The target is a bacterial cupin domain-containing protein, and the sequence used may represent only one domain of it. Its binding site combines strands of the folded core with a short helix and a proline-rich C-terminal tail.

Target sequence: MPPRPAVHRWDGIAVEKVTEMISRKVVTGGGQMLAQVYLKRGAHIPLHSHASEQMTYVLQGALRCRVGSDEIVVRAGEVLHIPAGRRHQAEALADTFELDVFSPVRDDWLEPSAPQPPAPEPPARRE

Starting nanobody (VHH) sequence: EVQLVESGGGLVQPGGSLRLSCAASGFDISYYWMSWVRQAPGKGLEWIGRINTQGRTKYNPSLESLVTISRDNSKNTLYLQMNSLRAEDTATYYCARENYGAYNPSGHIEFDVWGQGTTVTVSS

Residues are numbered sequentially along each chain, without an antibody numbering scheme. Initially, the binder's CDR1 and CDR3 meet target V15 to E20, with CDR3 also reaching the H44 to H48 region and helix residue W109. CDR2 and the framework lie along the tail. All structures and binding effects described here are computed, and none has been measured. Each variant carries substitutions in the binder and is compared with the incumbent, the best design so far.

The variant with R50N and H108P is predicted to boost binding and becomes the incumbent. In CDR2, N50 still rests against target P112 but lacks the arginine's hydrogen bond to the S113 backbone. In CDR3, P108 only grazes target Q116 and P117, whereas histidine packed against Q116. Framework L45 gains contact with target P120, but the contacts do not clearly explain the improvement.

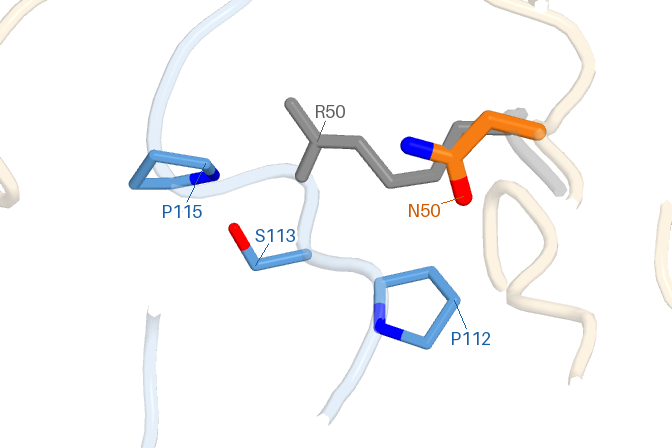
R50N near target P112, S113 and P115, with the old side chain in gray, the new one in orange and target residues in blue. Throughout, dashed lines are the polar contacts of just the one model drawn; only those that persist from model to model count as bonds in the text.

Combining N52R with G107A is predicted to diminish binding. The CDR2 arginine keeps the hydrogen bond to the target L110 backbone and exchanges packing against P112 for a salt bridge with E111. In CDR3, alanine loses glycine's faint contact with target P115. Binder W33 and K58 also lose packing, which may outweigh the new charge pair.

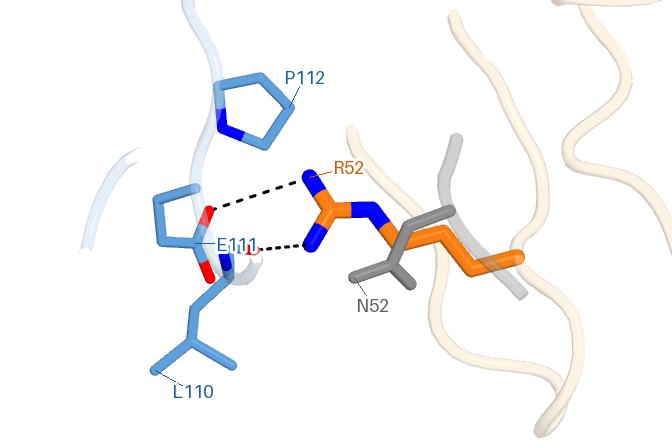
N52R beside target L110, E111 and P112.

K58Q and Y103F together are predicted to diminish binding sharply. Q58 in CDR2 retains its contacts with target P112 and S113 and adds a hydrogen bond. In CDR3, F103 keeps target V18 and I45 but trades H48 and W109 for I22. The tyrosine hydroxyl may help position the ring, although its effect is not isolated.

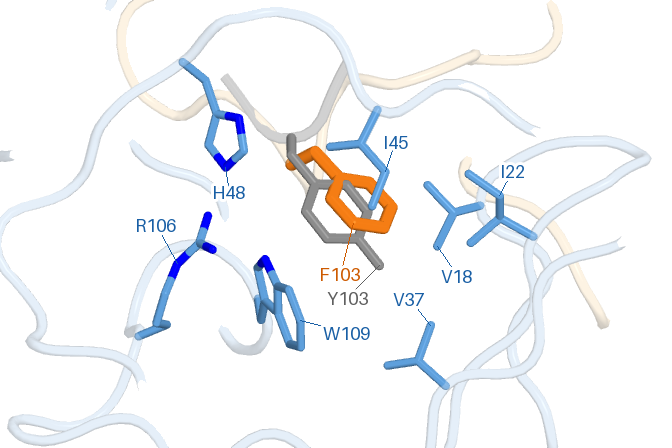
Y103F among target V18, I22, I45, H48 and W109.

The CDR3 substitutions A102M and P108L are predicted to diminish binding. Neither alanine nor methionine at 102 touches the target consistently, and L108, like the proline, merely brushes target Q116. The added hydrophobic bulk finds no new partner, and the contacts leave the decline unexplained.

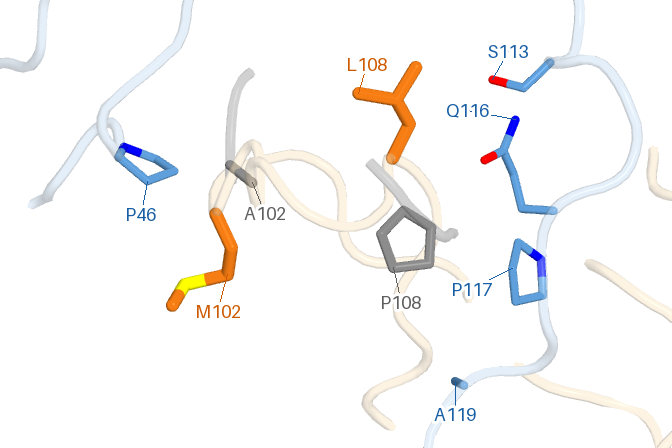
A102M and P108L with target P46, Q116 and P117.

Introducing Y100K and Y103P into CDR3 is predicted to diminish binding greatly. In the incumbent, Y100 pairs its backbone with that of target V18, while Y103 nestles among target V18, I45, H48 and W109. The variant cannot be placed reliably on the target, plausibly because both rings are gone and proline constrains the loop.

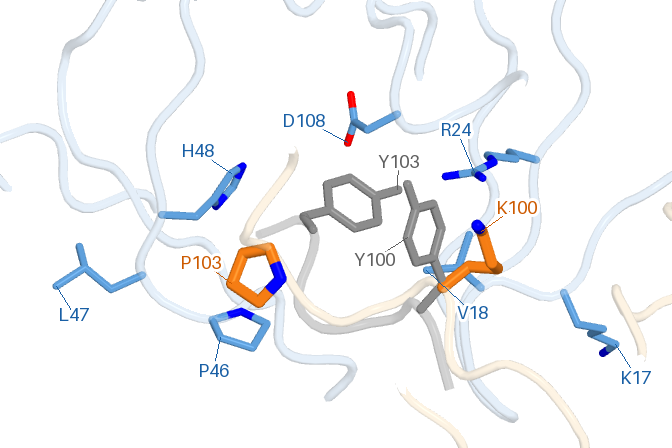
Y103P and Y100K near target V18, P46 and H48.

Another CDR3 pair, R97H and I109N, is predicted to diminish binding severely. R97 forms a salt bridge with target E20, and I109 lies against target P115, but their replacements yield no dependable complex. A shorter, mostly neutral histidine and a polar asparagine seem poorly suited to those respective roles.

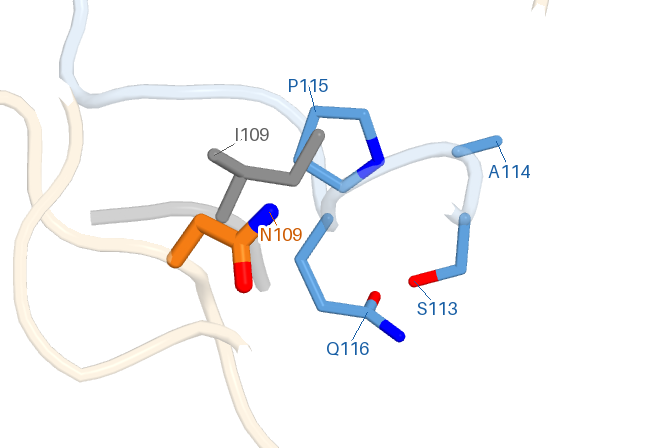
I109N beside target A114, P115 and Q116.

In CDR1, Y32K with W33H is predicted to diminish binding markedly. Y32 ordinarily contacts target K17 and hydrogen bonds to E20, while W33 bonds to target E16 and touches W109 and P112. The variant's binding mode is uncertain, perhaps because it lacks the aromatic surface that spans strand, helix and tail.

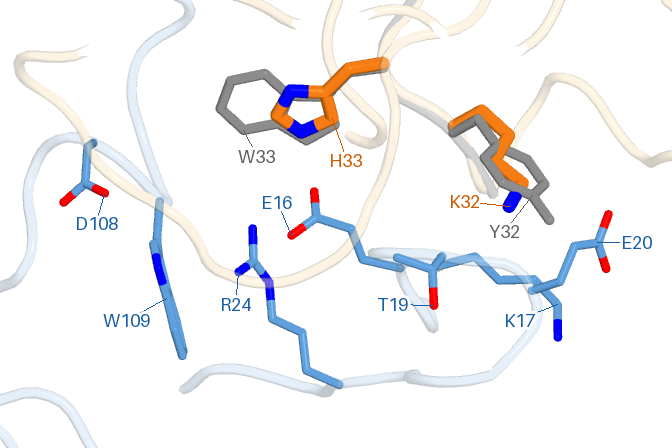
W33H and Y32K, laid onto the earlier design's pose, near target E16, K17, E20 and W109.

Pairing N52V with R97H is predicted to diminish binding steeply. Valine has no side-chain donor to replace the asparagine's hydrogen bond to the target L110 backbone, and histidine is unlikely to sustain the salt bridge with target E20. No reliable arrangement emerges. R97H is common to this and an earlier large decline, but appears alone in neither.

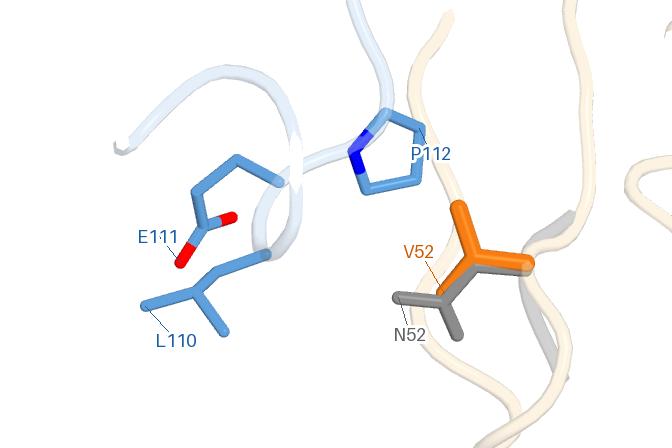
N52V, laid onto the earlier design's pose, beside target L110, E111 and P112.

The CDR2 variant bearing T53N and R56T is predicted to diminish binding. N53 still touches target E16 but loses threonine's hydrogen bond, and T56 packs against target P112 in place of arginine's salt bridge with E111. Losing polar partners for both acidic residues is a likely cause.

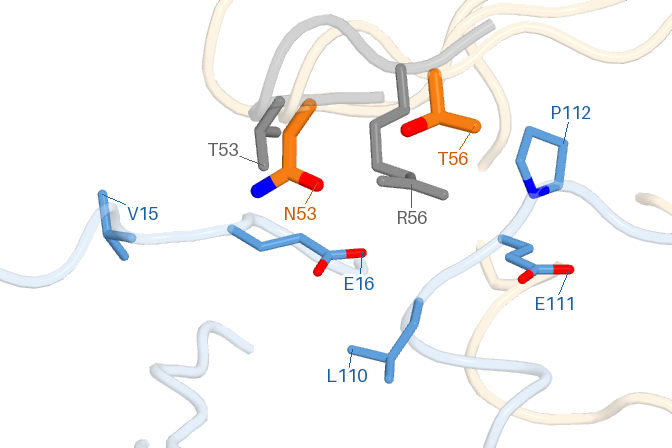
R56T and T53N with target E16, E111 and P112.

Together, N52L and R56F are predicted to diminish binding substantially. Hydrophobic side chains replace the CDR2 groups that bond to the target L110 backbone and pair with E111, and the resulting complex is too uncertain to interpret. This stretch of the target appears to prefer polar partners.

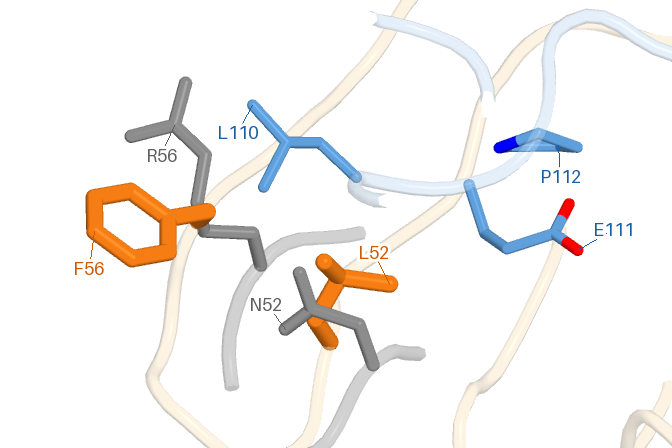
N52L and R56F near target L110, E111 and P112.

Y31E combined with P105G is predicted to boost binding, and both are carried forward. E31 in CDR1 preserves the contacts with target V15 and K17, including the backbone hydrogen bond, and its charge may complement that lysine. G105 in CDR3 replaces proline's packing against target D108 with a backbone hydrogen bond, possibly aided by glycine's flexibility and free amide. Binder N99 also gains contact with target T19.

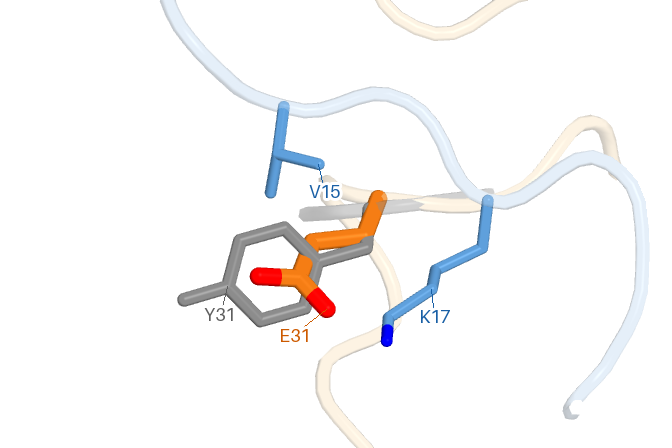
Y31E beside target V15 and K17.

Against this incumbent, E31N with Y100H is predicted to diminish binding. N31 keeps its backbone bond to target K17 and adds a hydrogen bond to the V15 backbone, but no longer packs against either. H100 retains backbone pairing with target V18 while losing tyrosine's packing against V18, T19 and P46 and its bond to the H44 backbone. Backbone pairing alone seems insufficient.

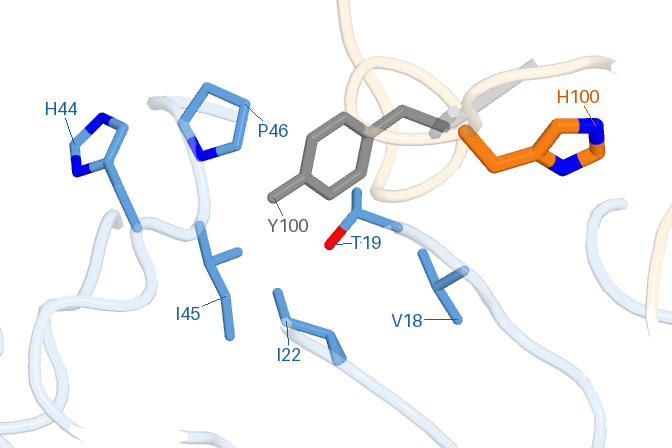
Y100H among target V18, T19, H44 and P46.

The substitutions E31Q and N50R are predicted to boost binding, giving a new incumbent. Q31 maintains its hold on target K17 but gives up V15. Where N50 had come to only skim target P112, the restored arginine lies against P112 and P115 and hydrogen bonds to the S113 backbone. Binder W47 and P108 also gain tail contacts. Arginine's reach may help, in which case the earlier gain with R50N could have come from H108P.

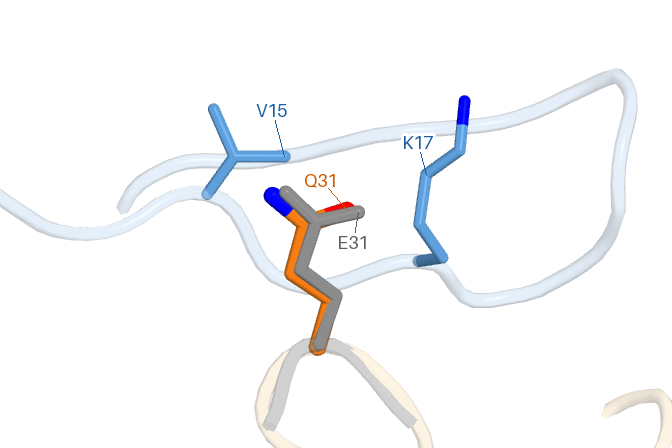
E31Q next to target V15 and K17.

Q31E with Y100L is predicted to diminish binding strongly. E31 recovers contact with target V15, but L100 holds only target V18, abandoning T19, H44 and P46, and the binder shifts. Because an earlier incumbent accommodates E31, losing the tyrosine is the more probable cause.

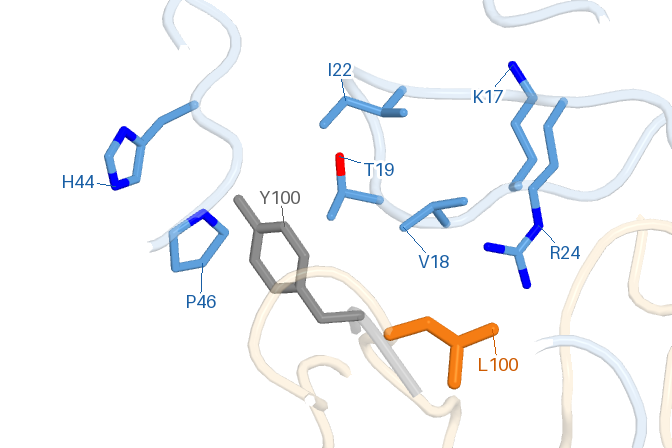
Y100L near target V18, T19, H44 and P46.

Within CDR3, Y100I and S106N are predicted to diminish binding greatly. I100 touches target E16 and V18 but makes neither of tyrosine's hydrogen bonds, and N106 loses serine's backbone bond to target S113. The binder moves and its W47 and R50 lose tail contacts, suggesting that CDR3 helps seat the whole interface.

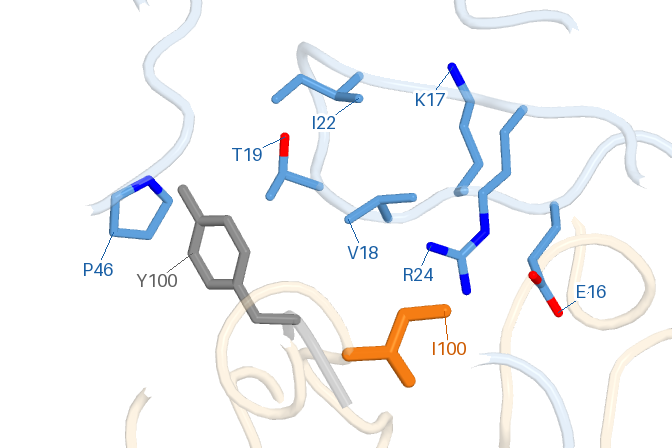
Y100I with target E16, V18, T19 and P46.

The variant carrying W33V and Y103L is predicted to diminish binding sharply. V33 scarcely reaches target E16 and cannot supply tryptophan's hydrogen bond. L103 keeps target V18 and gains a backbone bond to H48, but no longer packs against I45, H48 or W109. The smaller aliphatic side chains probably underfill the space the rings occupied.

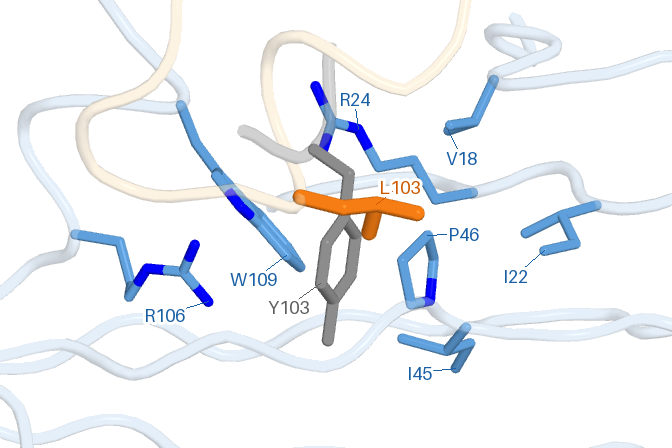
Y103L among target V18, I45, R106 and W109.

Placing A102Y and G107S in CDR3 is predicted to diminish binding severely. In the incumbent, A102 sits against target V18 with a backbone bond to R24, and G107 pairs with the target Q116 backbone. Y102 only brushes target H48, S107 has no lasting contact, and the binder is displaced, consistent with limited room at one or both positions.

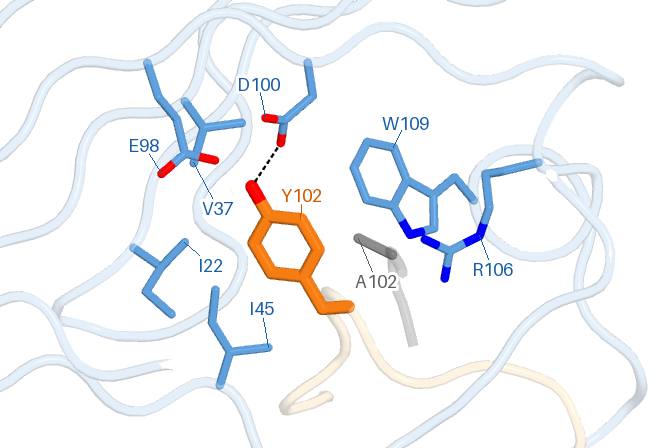
A102Y, with the old binder laid onto the new pose, near target I22, I45, R106 and W109.

The best design overall is the incumbent produced by E31Q and N50R. It differs from the start by Y31Q, P105G and H108P, has a confidently modelled interface, and is predicted to bind far better.

Final sequence: EVQLVESGGGLVQPGGSLRLSCAASGFDISQYWMSWVRQAPGKGLEWIGRINTQGRTKYNPSLESLVTISRDNSKNTLYLQMNSLRAEDTATYYCARENYGAYNGSGPIEFDVWGQGTTVTVSS

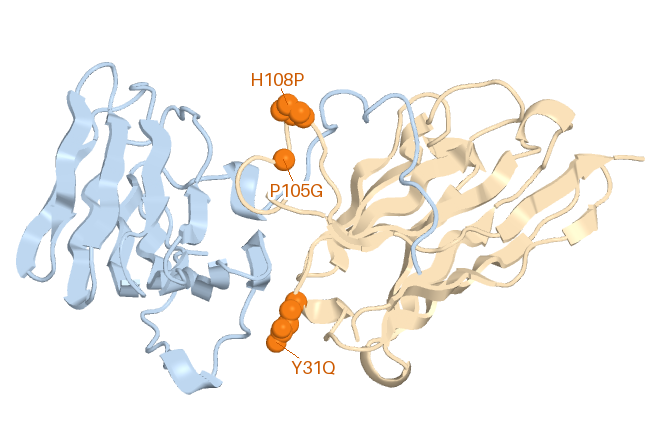
The final complex, with the target in pale blue, the binder in pale orange and side chains that differ from the start as orange spheres.

The predictions favor a binder that meets this target's core with aromatic side chains: Y100 against target T19, H44 and P46, Y103 among target V18, I45, H48 and W109, and W33 bonded to target E16. Around them, they favor polar partners, with binder T53, R97 and R56 facing target E16, E20 and E111 respectively, and binder N52 meeting the target L110 backbone. Binder position 31 holds target K17 through its backbone and accepts several side chains. The proline-rich tail rests on binder R50 and I109 and the hydrophobic framework residues L45, W47 and W114, while CDR3 fares best with compact A102, G105, G107 and P108.

Since every variant changes two positions, these individual preferences remain inferences. Taken together, the predictions argue against replacing the CDR3 tyrosines at 100 and 103, even with other rings, against removing the partners of the target's acidic residues, and against adding bulk at binder positions 102 and 107.